Scientist: What surface does this minibinder cover on its target, a class I SAM-dependent methyltransferase from Caballeronia?

The target sequence is: MSWTAGYNNSVAYTTGFYQEQSPTYLNACLVMQRVAPPSIEKFTYCELGFGQGLTSLILAATHPQGDFYACDFNPVHVLAAASIRDEAKLSNLTLPENSFGELAQGKVELPMFDYITMHGIISWISDETRAQIVQFLKRYLKPGGVVQVSYNAMPGLAQVLPLRRSRRGYA

The starting binder is: MRKRDPDEPYILTFVIVRREDGGVDYPPVDDDDVPPDAMEQLLEALQELADPSGPEGVRNLNEINRERRRR

In silico complex, binder last:
């Protein structure tokens, strides 16, 4: 039976941990492009749209020197992740209960962040939520800070489209 | 060493840096295979990381490096 062909990707997707959101991965990407990354010795980190929270929970547990924040649009996700954080006795993960609109407007004191990451949210959220993300970045991203965005893409679908002349005038 | 099925979805990852001078660096996501429009250059680098960085705006390091090699 051929379920084997899909399980490696499906299992990673269902567990919800994405190493592409880790400071180590992000810094490696930047170093390869000769860009100075944030220090890994002490940093602030925020995940937007954390879903089940596994990425932030694992990163906070494995990086005690990091000050982690995670925000989600669904308050049920916030309560569930907070229960796990409290049972694990993590002291370096803050899960604000405020609406994302309130966070984007600066109604809650948050630090400036070295890393702001989001996985799987940008492609399906409303224009209003996108504007709130933009406002959040304006307010809370440090100079020198890093934003990571990832989403699921469908390979090969649009490459035959009319963008053949879209050099955009880099000259 | 599990290869991705060419017909399955894959994860695109964008890593964007706000420079201290106010500009925005946009390092490569995976390489030359990213579609040119990749969500309209990821919503114009999230609106220049919510900071008008002047006329130099967003720099795509992949395209800059590619142009250097063509020189």
């Amino acid at each position: 039976m051929s379920w084997t062909a899909g399980y490696n990707n499906s299992v990673a997707y269902t567990t919800g941990f994405y190493q592409e959101q880790s400071p180590t991965y992000l810094n490696a990407c930047l170093v390869m492009q000769r860009v100075a990354p944030p220090s890994i010795e002490k940093f602030t980190y925020c995940e937007l749209g954390f879903g089940q929270g596994l990425t932030s929970l694992i990163l906070a547990a494995t990086h005690p020197q990091g000050d982690f924040y995670a925000c989600d649009f669904n308050p049920v996700h916030v309560l569930a992740a907070a229960s796990i954080r409290d049972e694990a006795k993590l002291s370096n993960l803050t899960l604000p209960e405020n609406s994302f609109g309130e966070l984007a407007q600066g109604k809650v004191e948050l630090p400036m962040f070295d890393y702001i990451t989001m996985h799987g949210i940008i492609s399906w959220i409303s224009d209003e939520t996108r504007a709130q993300i933009v406002q959040f970045l304006k307010r809370y991203l440090k100079p020198g800070g890093v934003v990571q965005v990832s989403y699921n893409a469908m390979p090969g679908l649009a490459q035959v489209l009319p963008l053949r002349r879209s050099r955009r005038g880099y000259a | 060493m599990r290869k991705r099925d060419p017909d399955e979805p894959y994860i695109l990852t964008f890593v964007i840096v706000r420079r201290e001078d106010g500009g925005v660096d946009y390092p490569p996501v995976d390489d030359d295979d990213v579609p040119p429009d990749a969500m309209e250059q990821l919503l114009e680098a999230l609106q220049e990381l919510a900071d008008p960085s002047g006329p130099e705006g967003v720099r795509n390091l992949n395209e800059i490096n590619r142009e250097r090699r063509r020189r």

Colleague: It covers a target strand and the neighboring helices and loops. The binder's first strand pairs with the target backbone from Val147 to Ala153, while its first helix lies against the target helix carrying Val134 and Leu137. All structures and changes in binding here are computed predictions, unconfirmed by measurement.

Scientist: What happens with Arg2 to Lys in the binder's opening loop and Gln47 to Leu in its first helix?

Colleague: The modelled interface deteriorates. Arg2 has no lasting contact beforehand, while Gln47 rests against target Val134. The candidate cannot be placed reliably on the target, so there are no new contacts to explain the result. The starting binder remains the working design.

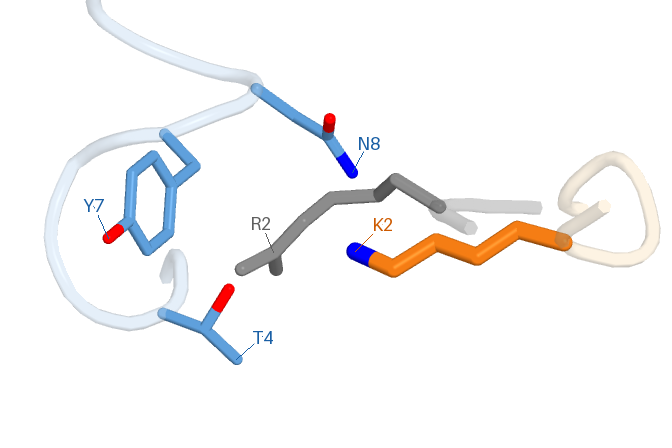
Binder Arg2 to Lys is shown with target Thr4, Tyr7 and Asn8, with the old side chain gray, the new one orange and target residues blue. The close-ups each come from a single predicted structure, whose polar contacts are dashed; the text goes by what most predictions agree on, which may be fewer bonds.

Scientist: What about Glu20 to Pro, in the loop after the first strand, with Pro27 to Phe in the second strand?

Colleague: Predicted affinity is much higher. Where Pro27 meets only target Gln33, Phe27 also reaches Cys29 and Leu30, plausibly burying a nonpolar patch of that helix under its ring. Binder position 20 moves from target Pro143 to Gly144, and proline may stiffen the loop. The binder also shifts, with its Thr13 gaining a hydrogen bond to target Ser150, so neither substitution can take sole credit. Both enter the working design.

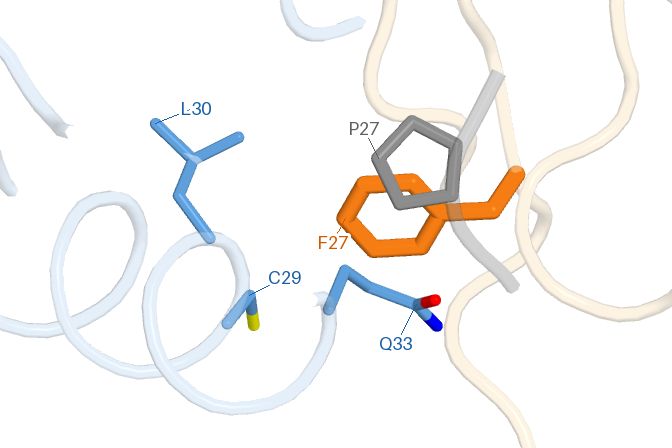
Binder Pro27 to Phe is shown with target Cys29, Leu30 and Gln33.

Scientist: How do Pro28 to Ile in the second strand and Pro55 to Gly in the loop between the helices fare?

Colleague: The modelled interface improves, and both are carried forward. Neither position has a steady target contact before or after, so direct contacts do not explain it. Removing the prolines may let the backbone settle differently. As the binder moves, its Ile11 gains target Glu20, its Thr13 trades the hydrogen bond for packing against target Gln148 and Ser150, and its Met39 leaves target Ile122 and Ser123.

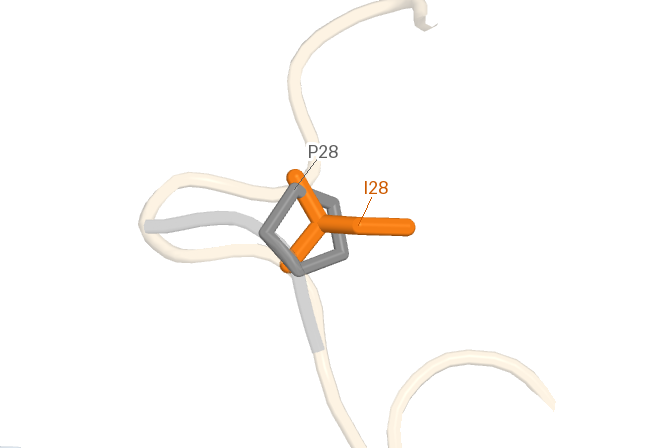
Binder Pro28 to Ile is shown, with no target residue near enough to draw.

Scientist: Suppose we change Pro6 to Ala in the opening loop and Ile11 to Val in the first strand?

Colleague: Predicted affinity is about the same, so the working design stays. Position 6 grazes target Pro155 either way. Ile11 sits against target Tyr18, Glu20 and His119, whereas the shorter valine only brushes His119 and the target strand. A new contact between binder Leu12 and target Ala153 may compensate.

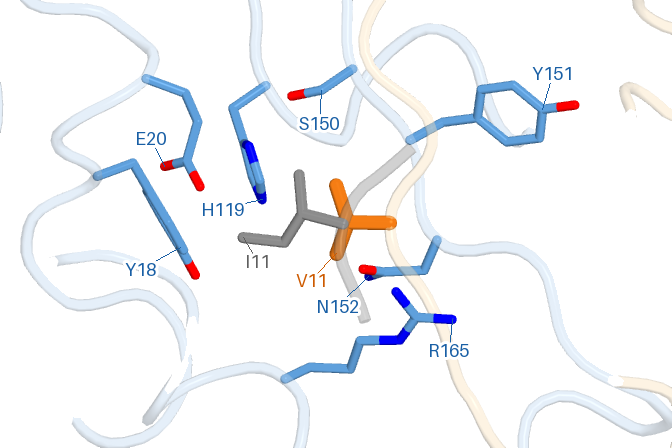
Binder Ile11 to Val is shown with target residues including Tyr18, Glu20 and His119.

Scientist: And Leu12 to Phe with Ile16 to Ala, both in the first strand?

Colleague: The pair is predicted to be harmless, but is not adopted. Phe12 lies against target Tyr151 as leucine does, while Ala16 gives up packing with target Val147. Both keep their backbone hydrogen bonds to those residues, which suggests that strand pairing matters more here than side-chain size.

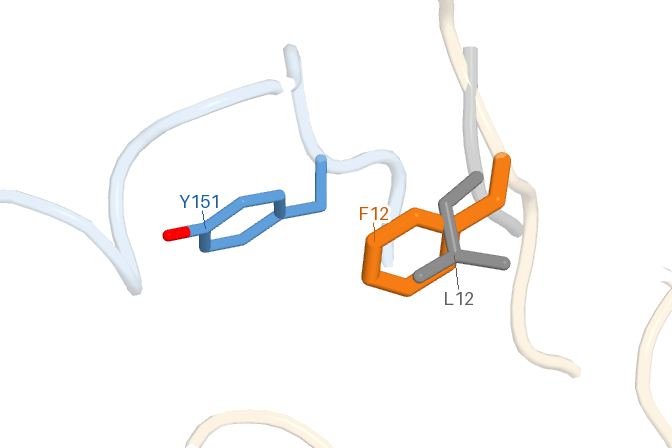
Binder Leu12 to Phe is shown with target Tyr151.

Scientist: What comes of Glu48 to Gln in the first helix and Leu61 to Met in the second?

Colleague: The calculation has no real preference, and neither is kept. Gln48 loses the contact with target Val134 but retains a backbone hydrogen bond to target Lys138, which should not require a negative charge. Met61 settles against target Val35, which leucine only skims, so the changes may offset each other.

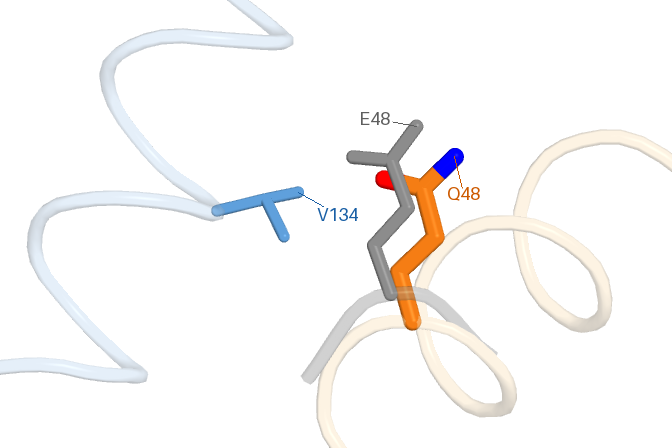
Binder Glu48 to Gln is shown with target Val134.

Scientist: How about Glu44 to Asn in the first helix and Asn65 to Asp in the second?

Colleague: The modelled interface holds level, leaving the working design as it is. Position 44 has no stable partner in either form. Asp65 loses the hydrogen bond that asparagine makes to target Gln33, while binder Leu61 moves against that residue. The bond therefore appears dispensable.

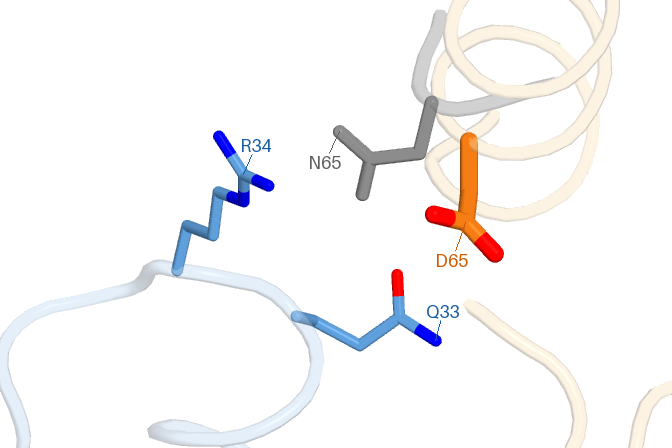
Binder Asn65 to Asp is shown with target Gln33 and Arg34.

Scientist: What if Asn65 to Asp comes with Phe27 to Arg in the second strand?

Colleague: That candidate is disfavored by the calculation and set aside. Arg27 keeps target Gln33 but loses Cys29 and Leu30, Asp65 again lacks its hydrogen bond, and the binder shifts. Since Asp65 is tolerated in the previous candidate, arginine is the likelier cause, perhaps because a flexible, charged side chain suits this nonpolar patch poorly.

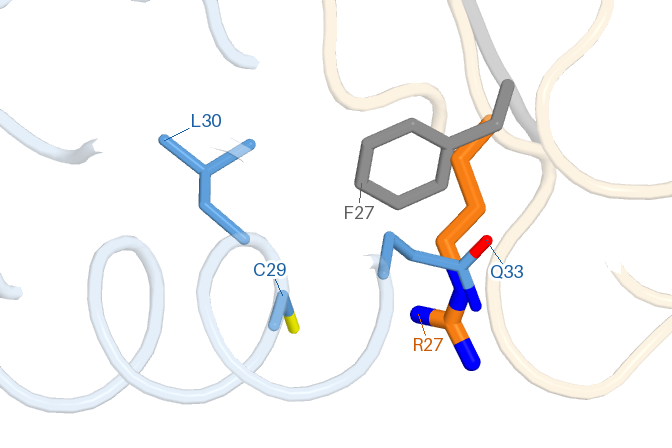
Binder Phe27 to Arg is shown with target Cys29, Leu30 and Gln33.

Scientist: And Phe27 to His, together with Pro6 to Ala in the opening loop?

Colleague: Predicted affinity hardly moves, and the working design is retained. Ala6 still just brushes target Pro155. His27, like arginine, keeps only target Gln33, but here binder Val15 closes against target Leu26, Cys29 and Leu30. A compact ring may be acceptable when a neighbor covers the patch.

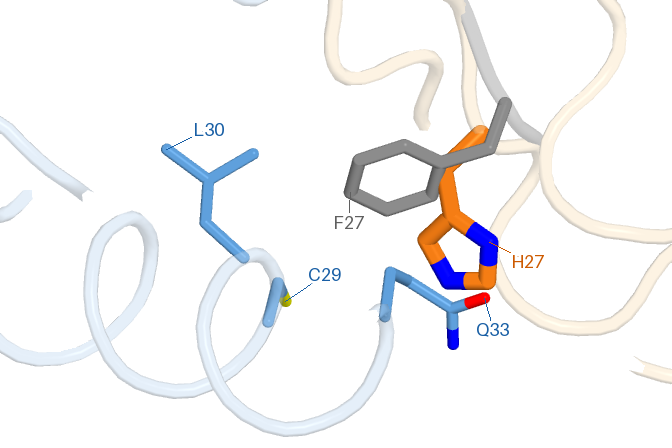
Binder Phe27 to His is shown with target Cys29, Leu30 and Gln33.

Scientist: In the first strand, what do Phe14 to Tyr and Val15 to Met do?

Colleague: Together they are predicted to be harmful, and are dropped. Tyr14 keeps the backbone bond to target Val149 but loses phenylalanine's packing against Val149 and Tyr151. Met15 presses into target Leu26, Cys29, Leu30, Val146 and Gln148, where valine makes only light contact. The binder is displaced, so the added bulk or the new hydroxyl may disturb the strand's fit.

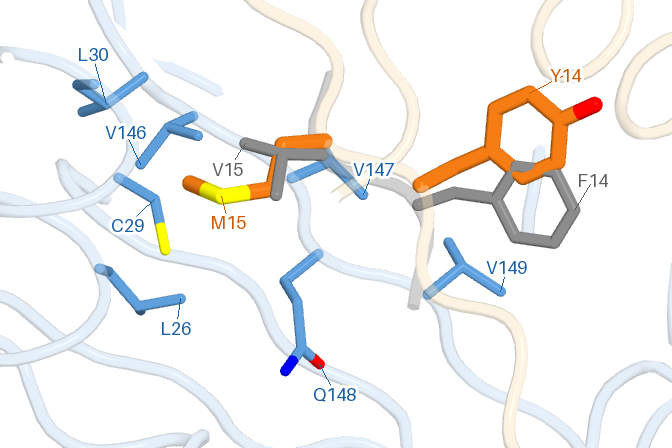
Binder Val15 to Met and Phe14 to Tyr are shown with target residues including Leu26, Leu30, Gln148 and Val149.

Scientist: What about Val15 to Met with Pro35 to Phe, in the loop before the first helix?

Colleague: Predicted affinity is lower, so neither is kept. Met15 again adds contact with target Leu26, Leu30 and Gln148, while Phe35 loses proline's faint touch on target Tyr151. The binder shifts and its Glu48 loses the bond to target Lys138. Methionine appears in both of these disfavored candidates, which suggests crowding, although it is never tested alone.

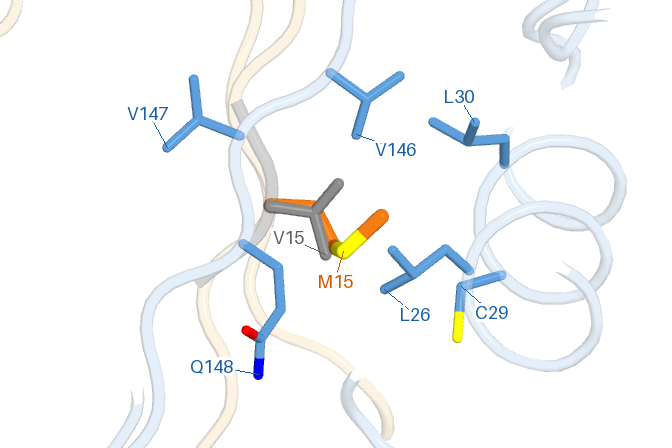
Binder Val15 to Met is shown with target residues including Leu26, Leu30 and Gln148.

Scientist: How does the first strand respond to Ile11 to Phe and Thr13 to Asn?

Colleague: The modelled interface is about as good, and the working design stands. Phe11 keeps target His119 and exchanges Tyr18 and Glu20 for target Tyr13 and Ser150 through Asn152. Binder Asn13 replaces threonine's packing against target Gln148 and Ser150 with a hydrogen bond to Gln148 and contact with Glu20. This partly polar area seems to accept several arrangements.

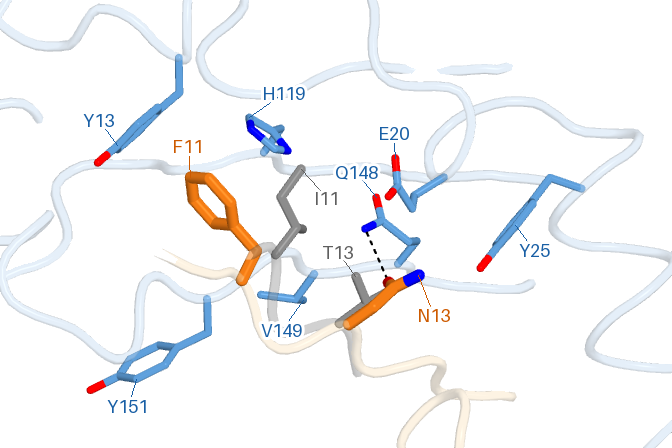
Binder Ile11 to Phe and Thr13 to Asn are shown with target residues including Tyr13, Glu20, His119 and Gln148.

Scientist: And Phe14 to Leu with Arg18 to Ile, in the same strand?

Colleague: The calculation disfavors them, and they are not adopted. Arg18 hydrogen-bonds to the target backbone at Lys138 and Leu141, lies against Pro143, and pairs its own backbone with Gly144 and Gly145. Ile18 retains only contact with target Leu141. Leu14 keeps target Val149 but loses Tyr151. The lost arginine network is a plausible cause, since isoleucine's side chain is short and cannot donate hydrogen bonds.

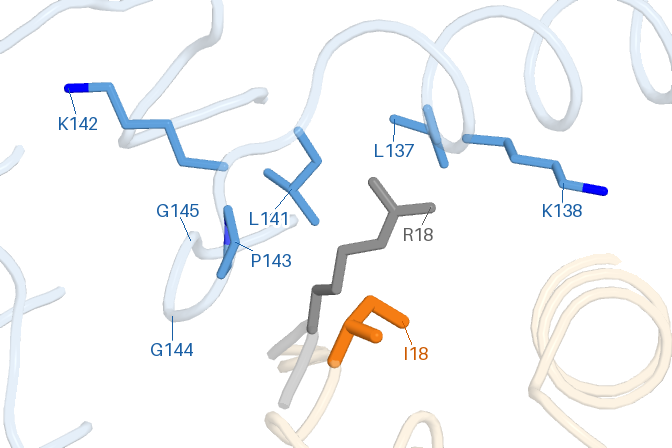
Binder Arg18 to Ile is shown with target residues including Lys138, Leu141, Pro143 and Gly145.

Scientist: What follows from Tyr10 to Asp, at the start of that strand, with Phe14 to Tyr?

Colleague: The modelled interface deteriorates, so the working design is unchanged. Asp10 keeps the backbone pairing with target Ala153 and adds a backbone bond to Asn152, but its packing moves from Ala153 to Met154. Tyr14 stays against target Tyr151 while losing side-chain contact with Val149. Added polarity at either position could be responsible, and the two cannot be separated.

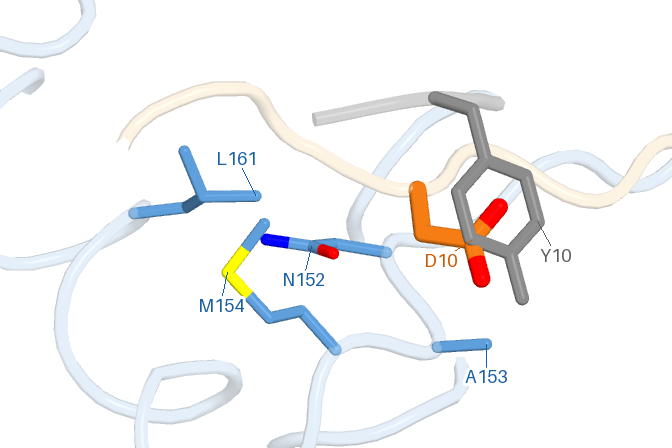
Binder Tyr10 to Asp is shown with target Asn152, Ala153, Met154 and Leu161.

Scientist: What about Asp7 to Gln in the opening loop and Asn65 to Gln in the second helix?

Colleague: They are predicted to be harmless, with no gain to carry forward. Gln7 just reaches target Pro155, where aspartate has no steady partner. Gln65 still hydrogen-bonds to target Gln33, now to its backbone. Both positions seem peripheral.

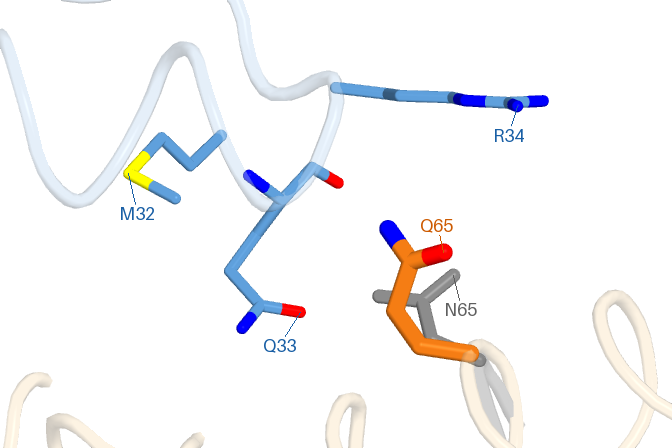
Binder Asn65 to Gln is shown with target Met32, Gln33 and Arg34.

Scientist: In the first helix, how do Ala45 to Phe and Leu49 to Asp fare?

Colleague: Predicted affinity is far lower, and the candidate is discarded. Phe45 makes fuller contact with target Val134 and a backbone bond to Lys138, but Asp49 loses leucine's hold on target Leu137 and Lys138. Binder Arg18 and Glu48 also lose their bonds to target Lys138. Placing a charge against a nonpolar surface is the likely cost, though the bulky Phe45 may contribute.

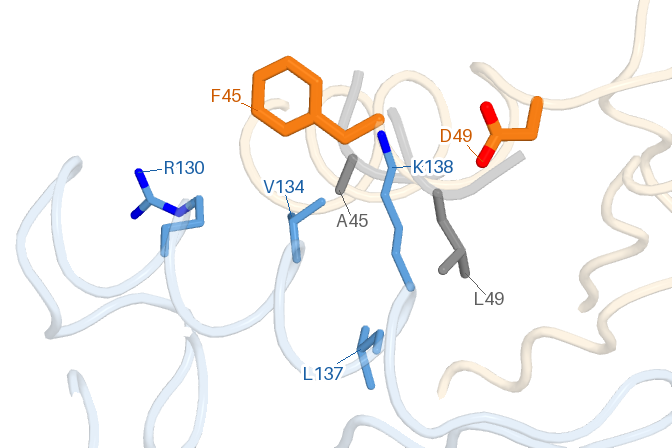
Binder Ala45 to Phe and Leu49 to Asp are shown with target Arg130, Val134, Leu137 and Lys138.

Scientist: And Phe14 to Leu with Asp33 to Ala, in the loop after the second strand?

Colleague: Predicted affinity is essentially unchanged, and neither is adopted. Leu14 again keeps its backbone bond and packing with target Val149 while losing Tyr151, and Ala33 gains only a glancing contact with target Leu157. This tolerance of leucine points to Arg18 to Ile as the main liability in the earlier pairing.

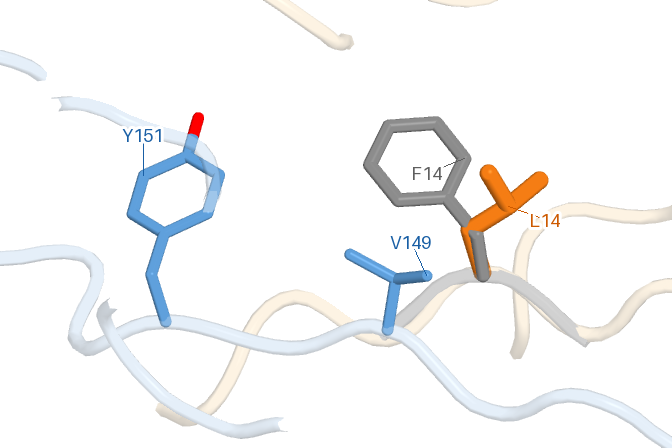
Binder Phe14 to Leu is shown with target Val149 and Tyr151.

Scientist: Which design comes out best overall?

Colleague: It is the one combining Glu20 to Pro, Pro27 to Phe, Pro28 to Ile and Pro55 to Gly. Its interface is confidently modelled, and its predicted affinity is much higher than the starting binder's.

Its sequence is: MRKRDPDEPYILTFVIVRRPDGGVDYFIVDDDDVPPDAMEQLLEALQELADPSGGEGVRNLNEINRERRRR

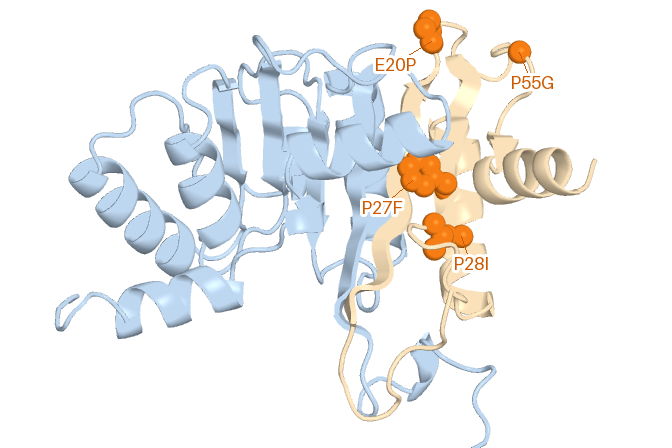
The whole final complex is shown with the target pale blue, the binder pale orange and the side chains that differ from the start as orange spheres.

Scientist: So what does this target want from a binder?

Colleague: The predictions favor a strand whose positions 10, 12, 14 and 16 pair with the target backbone, with nonpolar Phe or Leu at 14 against target Val149. They favor Arg18 for bonding to the target backbone at Lys138 and Leu141, and nonpolar Leu49 against target Leu137. At binder position 27 they favor a ring, Phe or His, beside the target helix bearing Cys29 and Leu30. Replacing the binder's prolines at 28 and 55 together is also favored, while positions 11, 13 and 65 tolerate some variety.

The warnings are inferred from paired substitutions. In the binder, the predictions argue against Arg at 27, Ile at 18, bulky Met at 15, added polarity from Tyr at 14 or possibly Asp at 10, and above all Asp at 49 alongside Phe at 45.